Designing a minibinder against KhpA

The target is the bacterial RNA-binding protein KhpA.

Target sequence: MADQALAEALEHLVSGIVEHPDRVRVSSRDSGRGEVLEVRVHPADLGRVIGRGGRTAQSLRTVISSLAIGERVRVDVVDTDVADSEPVDGSEAPSDSSAPSENEA

Starting binder: SIFAFVKRNEKGLKAMASLYRDFGPEESLKEVLKIMPRKNGIKDPKVIEIMAEEALKVVKKWAAELAANDNN

All structures and binding effects here come from computation, not from measurement.

Design 1. How would you characterise the binding outcome of A15L+F23Y+S28D+E31W? Result: Predicted binding is greatly impaired. Binder Phe23 lies against target Ile17, Arg48 and Thr56, whereas tyrosine keeps only Ile17, perhaps because its hydroxyl fits poorly. Binder Asp28 hydrogen-bonds to target His12 but gives up serine's bonds to the backbone of His12 and Gly16. Binder Leu15 keeps alanine's partners and Trp31 spreads onto target Glu8 and Ala9, while binder Leu19 loses target Ser59. No single change can be blamed.

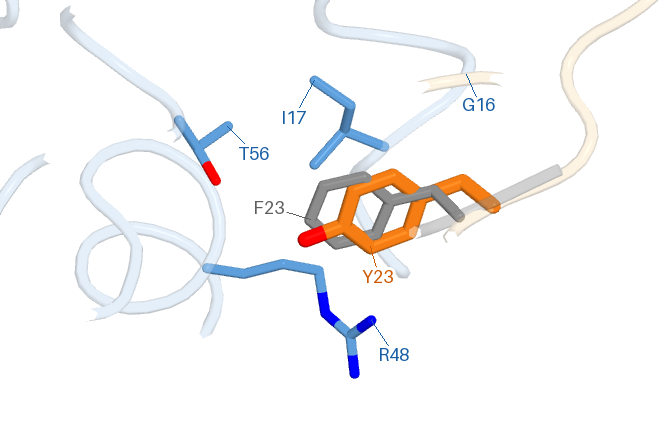
F23Y beside target Gly16, Ile17, Arg48 and Thr56, with the old side chain gray, the new one orange and the target's residues blue. Each close-up shows one of several predicted models, with close polar atoms joined by dashes; the text follows the consensus of the predictions, so the two can differ.

Design 2. Is A15F+F23L+I35L+N40Q an upgrade over the baseline, still the starting binder? Result: No, it is a large predicted downgrade. The smaller leucine at binder position 23 also keeps only target Ile17. Binder Phe15 loses target Thr62, suggesting that a ring is too bulky where alanine fits. Binder Leu35 trades target Glu8 for Ala5, and Gln40 settles against target Ile69, but these gains apparently do not make up for the losses.

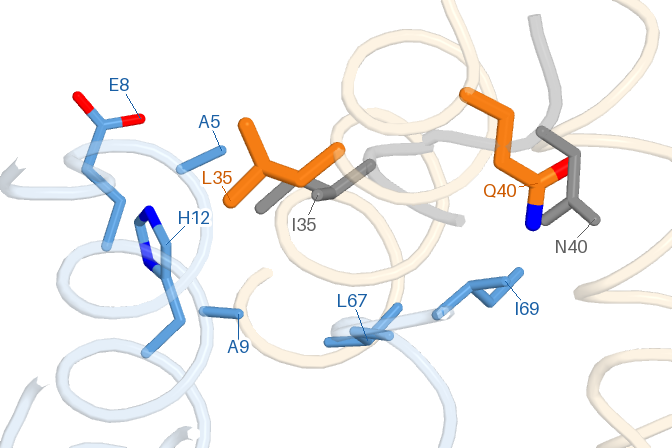
I35L and N40Q with target Ala5, Glu8, Ala9, His12, Leu67 and Ile69.

Design 3. N9D+S28K+E31V+R38Y: good idea or bad idea for binding? Result: Bad idea; predicted binding drops. Binder Lys28 rests on target His12 and Gly16 without serine's backbone hydrogen bonds, so a long side chain may suit this close approach poorly. Binder Val31 keeps target His12, and positions 9 and 38 have little contact before or after.

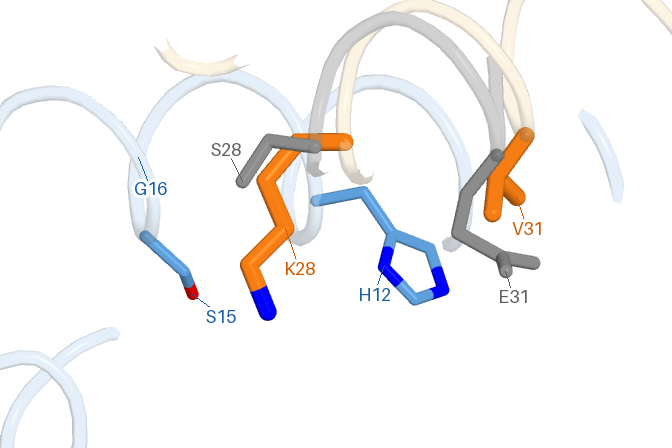
S28K and E31V near target His12, Ser15 and Gly16.

Design 4. What is the binding outcome of N9K+F23L+E31T+K39R? Result: Modelled binding is severely impaired. Binder Arg39 replaces lysine's glancing contacts with hydrogen bonds to the backbone of target Ala2 and Leu67, packing on Leu6 and a salt bridge to Glu71. Binder Lys9 bonds to the target's Ser66 backbone, and Thr31 keeps target His12. Yet binder Leu23 again misses target Arg48 and Thr56. That recurring loss suggests that new polar bonds elsewhere cannot replace the phenyl ring.

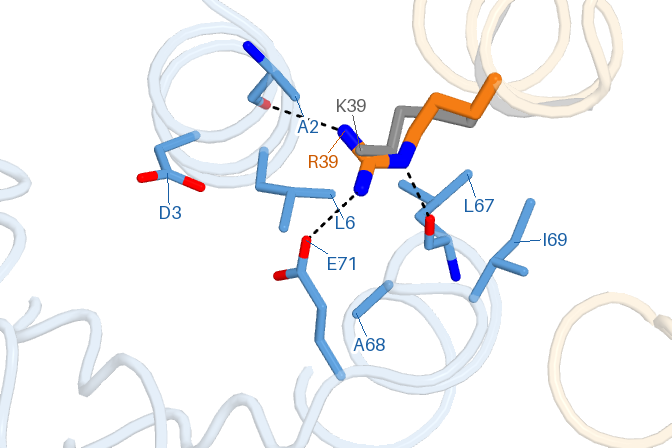
K39R among target Ala2, Asp3, Leu6, Leu67, Ile69 and Glu71.

Design 5. Does P25A+S28N upgrade the baseline? Result: Yes, it is a predicted upgrade, and it becomes the baseline. Alanine in the binder's loop touches target Gly16 as proline did. On the binder's second helix, Asn28 keeps the hydrogen bond to the target's His12 backbone and now simply packs against Gly16. Binder Phe23 loses target Arg48, so the contacts do not explain the gain. Removing the rigid proline might let the loop settle better, but neither change is tested alone.

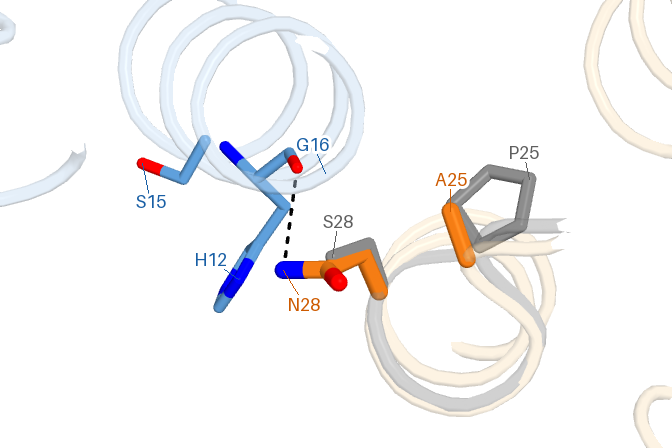
S28N and P25A beside target His12, Ser15 and Gly16.

Design 6. Is N9L+G12V+A15L+K39L a good idea or a bad one? Result: A bad one; predicted binding falls sharply, and no reliable bound arrangement emerges. In the new baseline, binder Asn9 hydrogen-bonds to target Ser66 and Lys39 forms a salt bridge with target Asp3, and leucine can do neither. Binder Gly12 and Ala15 face the target helix carrying Ser59, Thr62 and Val63, where larger side chains could force the helices apart. Without a dependable structure, these remain inferences.

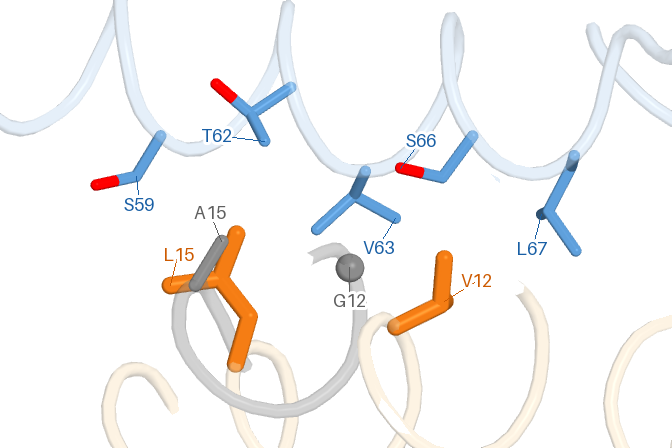
A15L and G12V with target Ser59, Thr62, Val63, Ser66 and Leu67.

Design 7. How would you describe binding after M36L+K39F? Result: It is predicted to be impaired. Binder Leu36 keeps methionine's contact with target Leu67. Binder Phe39 covers target Ala2, Ala5, Leu6 and Leu67, but cannot pair with Asp3. The charge may be worth more here than extra hydrophobic contact, though leucine could also fit less well than flexible methionine.

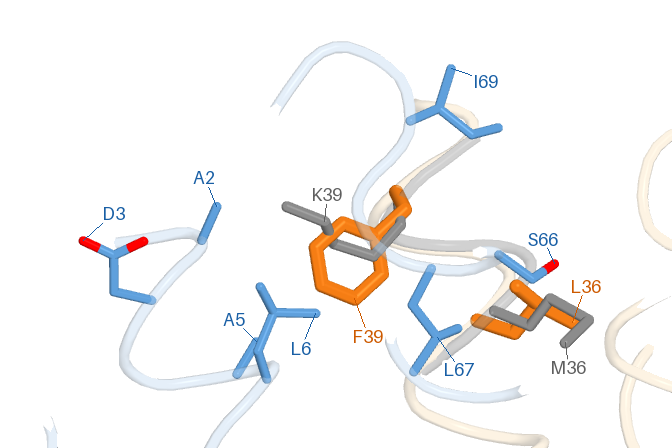
K39F and M36L near target Ala2, Asp3, Ala5, Leu6, Leu67 and Ile69.

Design 8. Is L19E+A25I an upgrade for binding? Result: No, it is a computed downgrade. The partners stay the same: target Ser59 for binder position 19 and target Gly16 for position 25. Chemistry offers a possible reason, since glutamate brings a charge close to target Leu13, Leu60 and Val63, where shedding its water would be costly.

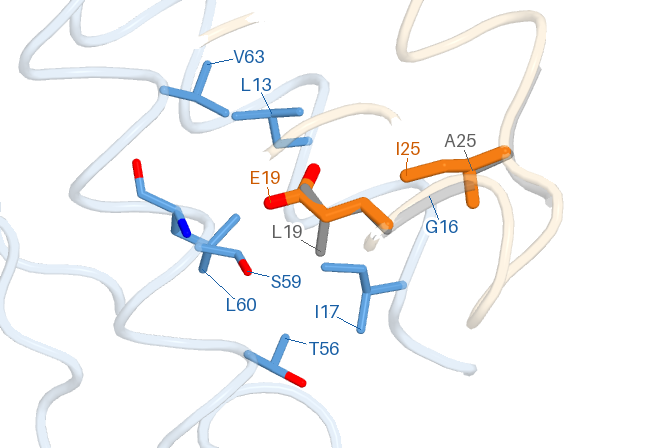
L19E and A25I with target Leu13, Gly16, Ile17, Thr56, Ser59, Leu60 and Val63.

Design 9. S18A+D22N: good idea or bad? Result: Neither, really. Predicted binding holds steady, and the baseline stays. Binder position 18 only grazes target Ser59 as serine or alanine, and position 22 has no lasting partner either way. Conservative changes at the rim seem to matter little.

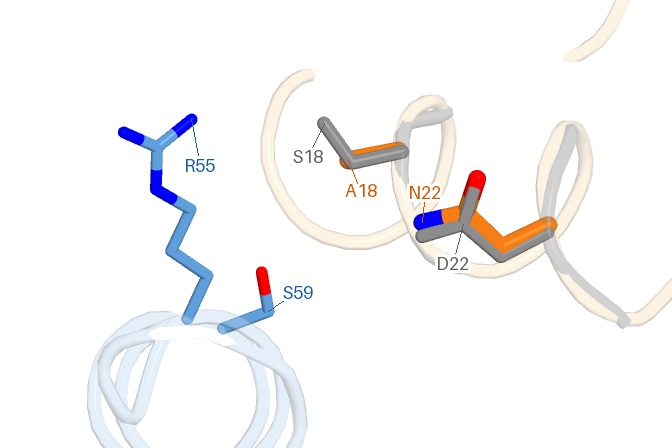
S18A and D22N near target Arg55 and Ser59.

Design 10. How does binding fare with F23W+E31K? Result: It is essentially unchanged in the prediction, so neither change is kept. Binder Trp23 holds target Ile17 and exchanges Thr56 for Arg48. Unlike the earlier tyrosine and leucine, it still reaches beyond Ile17, which may be why it is tolerated. Binder position 31 stays against target His12 despite its reversed charge.

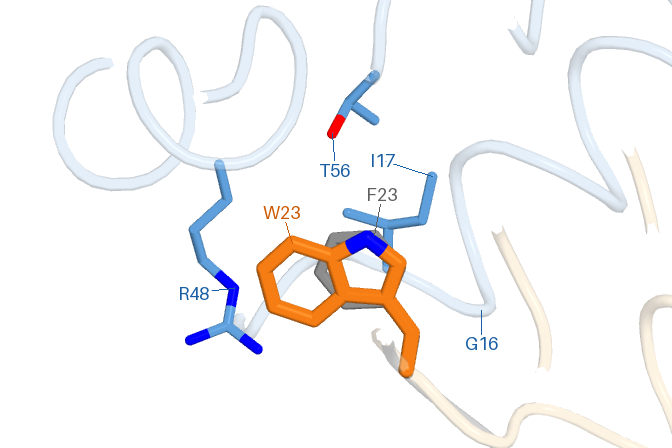
F23W beside target Gly16, Ile17, Arg48 and Thr56.

Design 11. Is V32M+K39Q a step up from the baseline? Result: No, it is a predicted step down. Binder Met32 touches target Ala9 and Leu13 as valine does, but may crowd them. Neutral binder Gln39 leaves target Asp3 and Leu67 for Ile69, forfeiting the salt bridge. Binder Asn28 gains contact with target His12, but binder Arg21 comes near target Arg55, a potentially repulsive pairing.

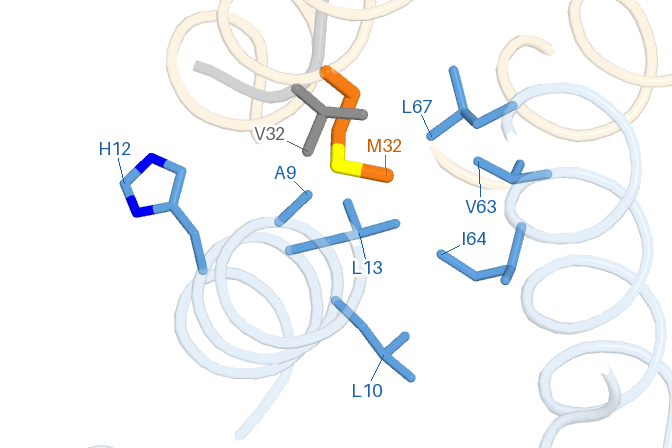
V32M among target Ala9, Leu10, His12, Leu13, Val63, Ile64 and Leu67.

Design 12. Good idea or bad: E31K+I35S? Result: Bad idea; expected affinity falls. Binder Ile35 covers Ala5, Glu8 and Ala9 on the target's first helix, while small, polar serine leaves them and only brushes target Leu67. Binder Lys31 keeps target His12 and was tolerated in design 10, making lost packing at position 35 the likelier cause. Binder Arg21 again approaches target Arg55.

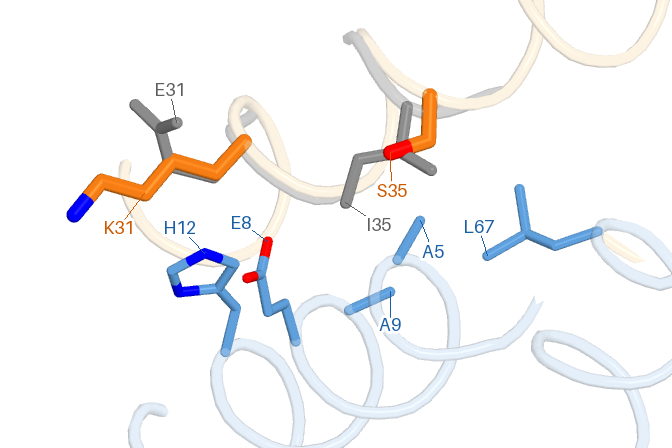
I35S and E31K with target Ala5, Glu8, Ala9, His12 and Leu67.

Design 13. How would you characterise the effect of K11R+E31A? Result: Modelled binding is about unchanged, and the baseline stands. Binder position 11 just skims target Thr62 with either basic residue. Even alanine at binder position 31 reaches target His12, suggesting that this contact needs neither length nor charge.

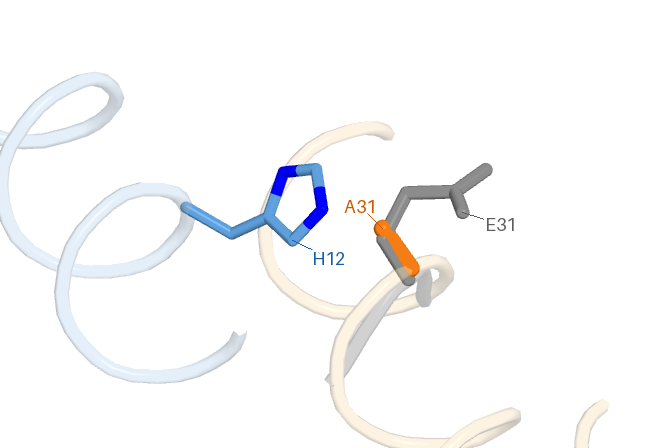
E31A beside target His12.

Design 14. Is I2F+A25I+N28D+E54S an upgrade? Result: No, it is a predicted sideways move and is not kept. Binder positions 2 and 54 lie off the interface, and Ile25 keeps target Gly16. Binder Asp28 rests on target His12 without the backbone hydrogen bond, and binder Arg21 nears target Arg55, so neither feature seems decisive alone. The tolerance of A25I here also points toward L19E as the trouble in design 8.

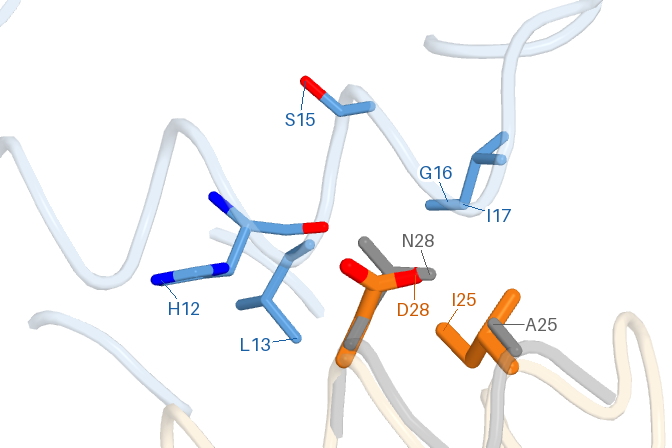
N28D and A25I near target His12, Leu13, Ser15, Gly16 and Ile17.

Design 15. M16H+K39A: good or bad for binding? Result: Bad; computed binding weakens. Binder His16 still meets target Val63, but offers a polar ring where methionine offers a flexible, greasy chain. Binder Ala39 loses the salt bridge to target Asp3 and scarcely reaches Leu67. Either change could account for the decline.

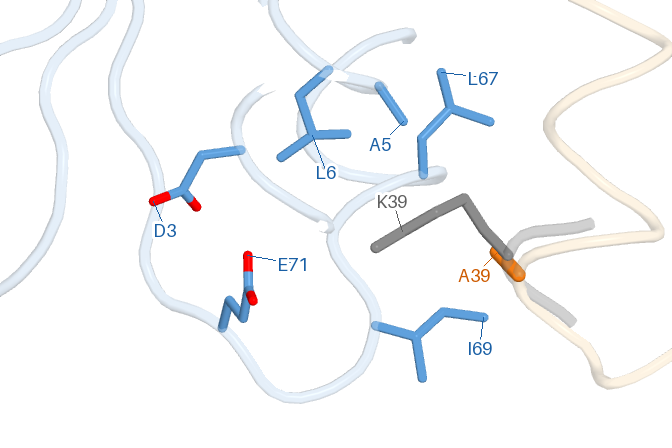
K39A with target Asp3, Ala5, Leu6, Leu67, Ile69 and Glu71.

Design 16. What becomes of binding with N28H+V32S? Result: It is impaired in the prediction. Binder His28 lies across target His12, Ser15 and Gly16 without the backbone hydrogen bond. Binder Ser32 stays against target Ala9 and Leu13, even bonding to the Ala9 backbone, but a hydroxyl probably serves this hydrophobic patch less well than valine's methyl groups.

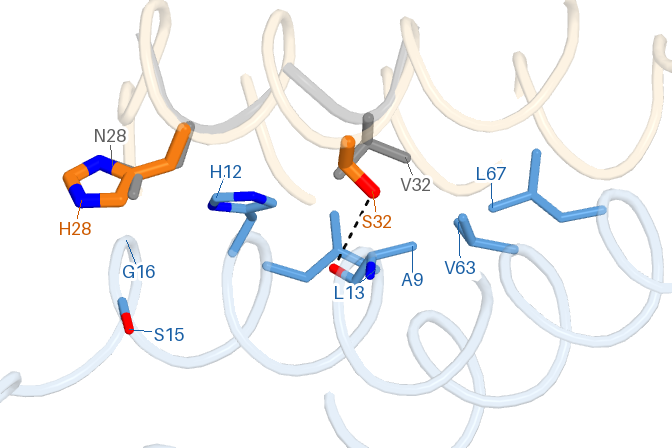
V32S and N28H with target Ala9, His12, Leu13, Ser15, Gly16, Val63 and Leu67.

Design 17. Is S18V+R21Y+P37V+D70E an upgrade over the baseline? Result: Yes, it is a predicted upgrade, and it becomes the baseline. Binder Val18 packs against target Arg55, whereas serine only grazed Ser59. Binder Glu70, on the third helix, forms a salt bridge with Arg55 that the shorter aspartate did not. Binder Tyr21 removes a nearby positive charge and lightly touches the same arginine. Binder Val37 has no lasting target contact, though replacing proline may steady its helix. Better accommodation of Arg55 is a plausible explanation, but no change is isolated.

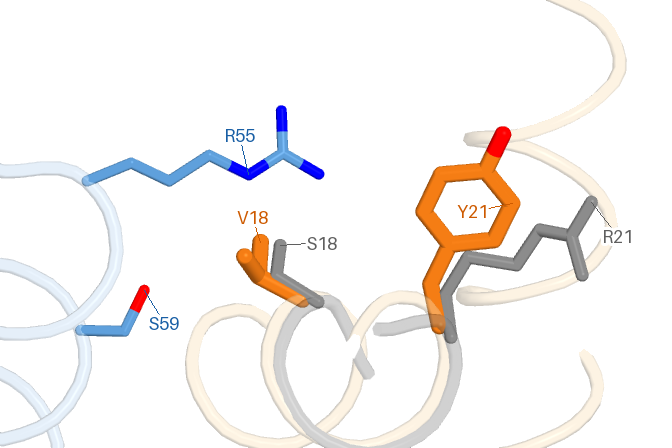
S18V and R21Y near target Arg55 and Ser59.

Design 18. W62L+L66I: good idea or bad idea? Result: Neither; predicted affinity holds steady, and the baseline stays. Both positions are on the binder's third helix. Position 62 has no persistent target contact before or after, and Ile66 merely brushes target Arg55, so the interface hardly changes.

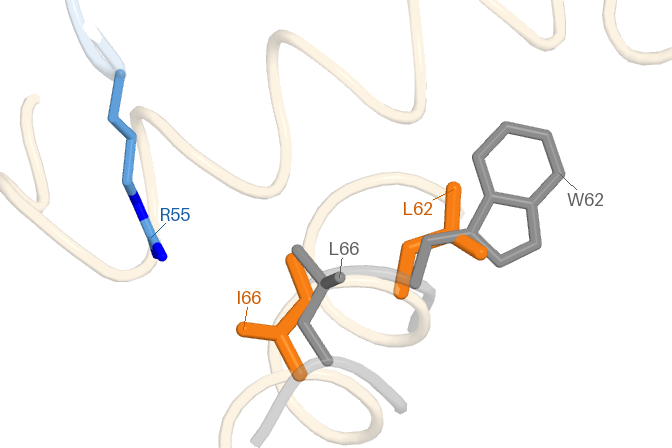
L66I and W62L with target Arg55.

The best overall is design 17, which carries P25A+S28N and S18V+R21Y+P37V+D70E. It is predicted to bind better than the starting binder, and its interface is modelled with confidence.

Final binder: SIFAFVKRNEKGLKAMAVLYYDFGAEENLKEVLKIMVRKNGIKDPKVIEIMAEEALKVVKKWAAELAANENN

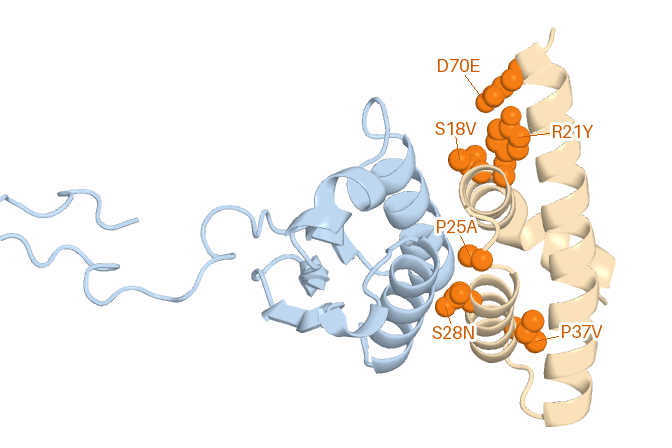
The whole final complex, with the target pale blue, the binder pale orange and the side chains that differ from the start as orange spheres.

So what does KhpA want from a binder? The predictions favor hydrophobic side chains against its helices: binder Met16 on target Val63, Leu19 on Ser59, Val32 on Ala9 and Leu13, Ile35 on Ala5, Glu8 and Ala9, and Met36 on Leu67. They favor phenylalanine at binder position 23, spanning target Ile17, Arg48 and Thr56, with tryptophan tolerated. They also favor small residues at binder positions 12 and 15, and Ala25 with a compact, polar Asn28 beside target Gly16 and His12. Binder position 31 appears permissive.

Around this core, the predictions favor matched polar partners: binder Asn9 with target Ser66, Lys39 with target Asp3, and Asp22 and Glu70 with target Arg55, which binder Val18 also packs against. Because changes always came in groups, the cautions are inferences: avoid bulk at binder positions 12 and 15, leucine or tyrosine at 23, polar residues at 16, 19, 32 and 35, and replacing Lys39, even when the replacement makes more contacts.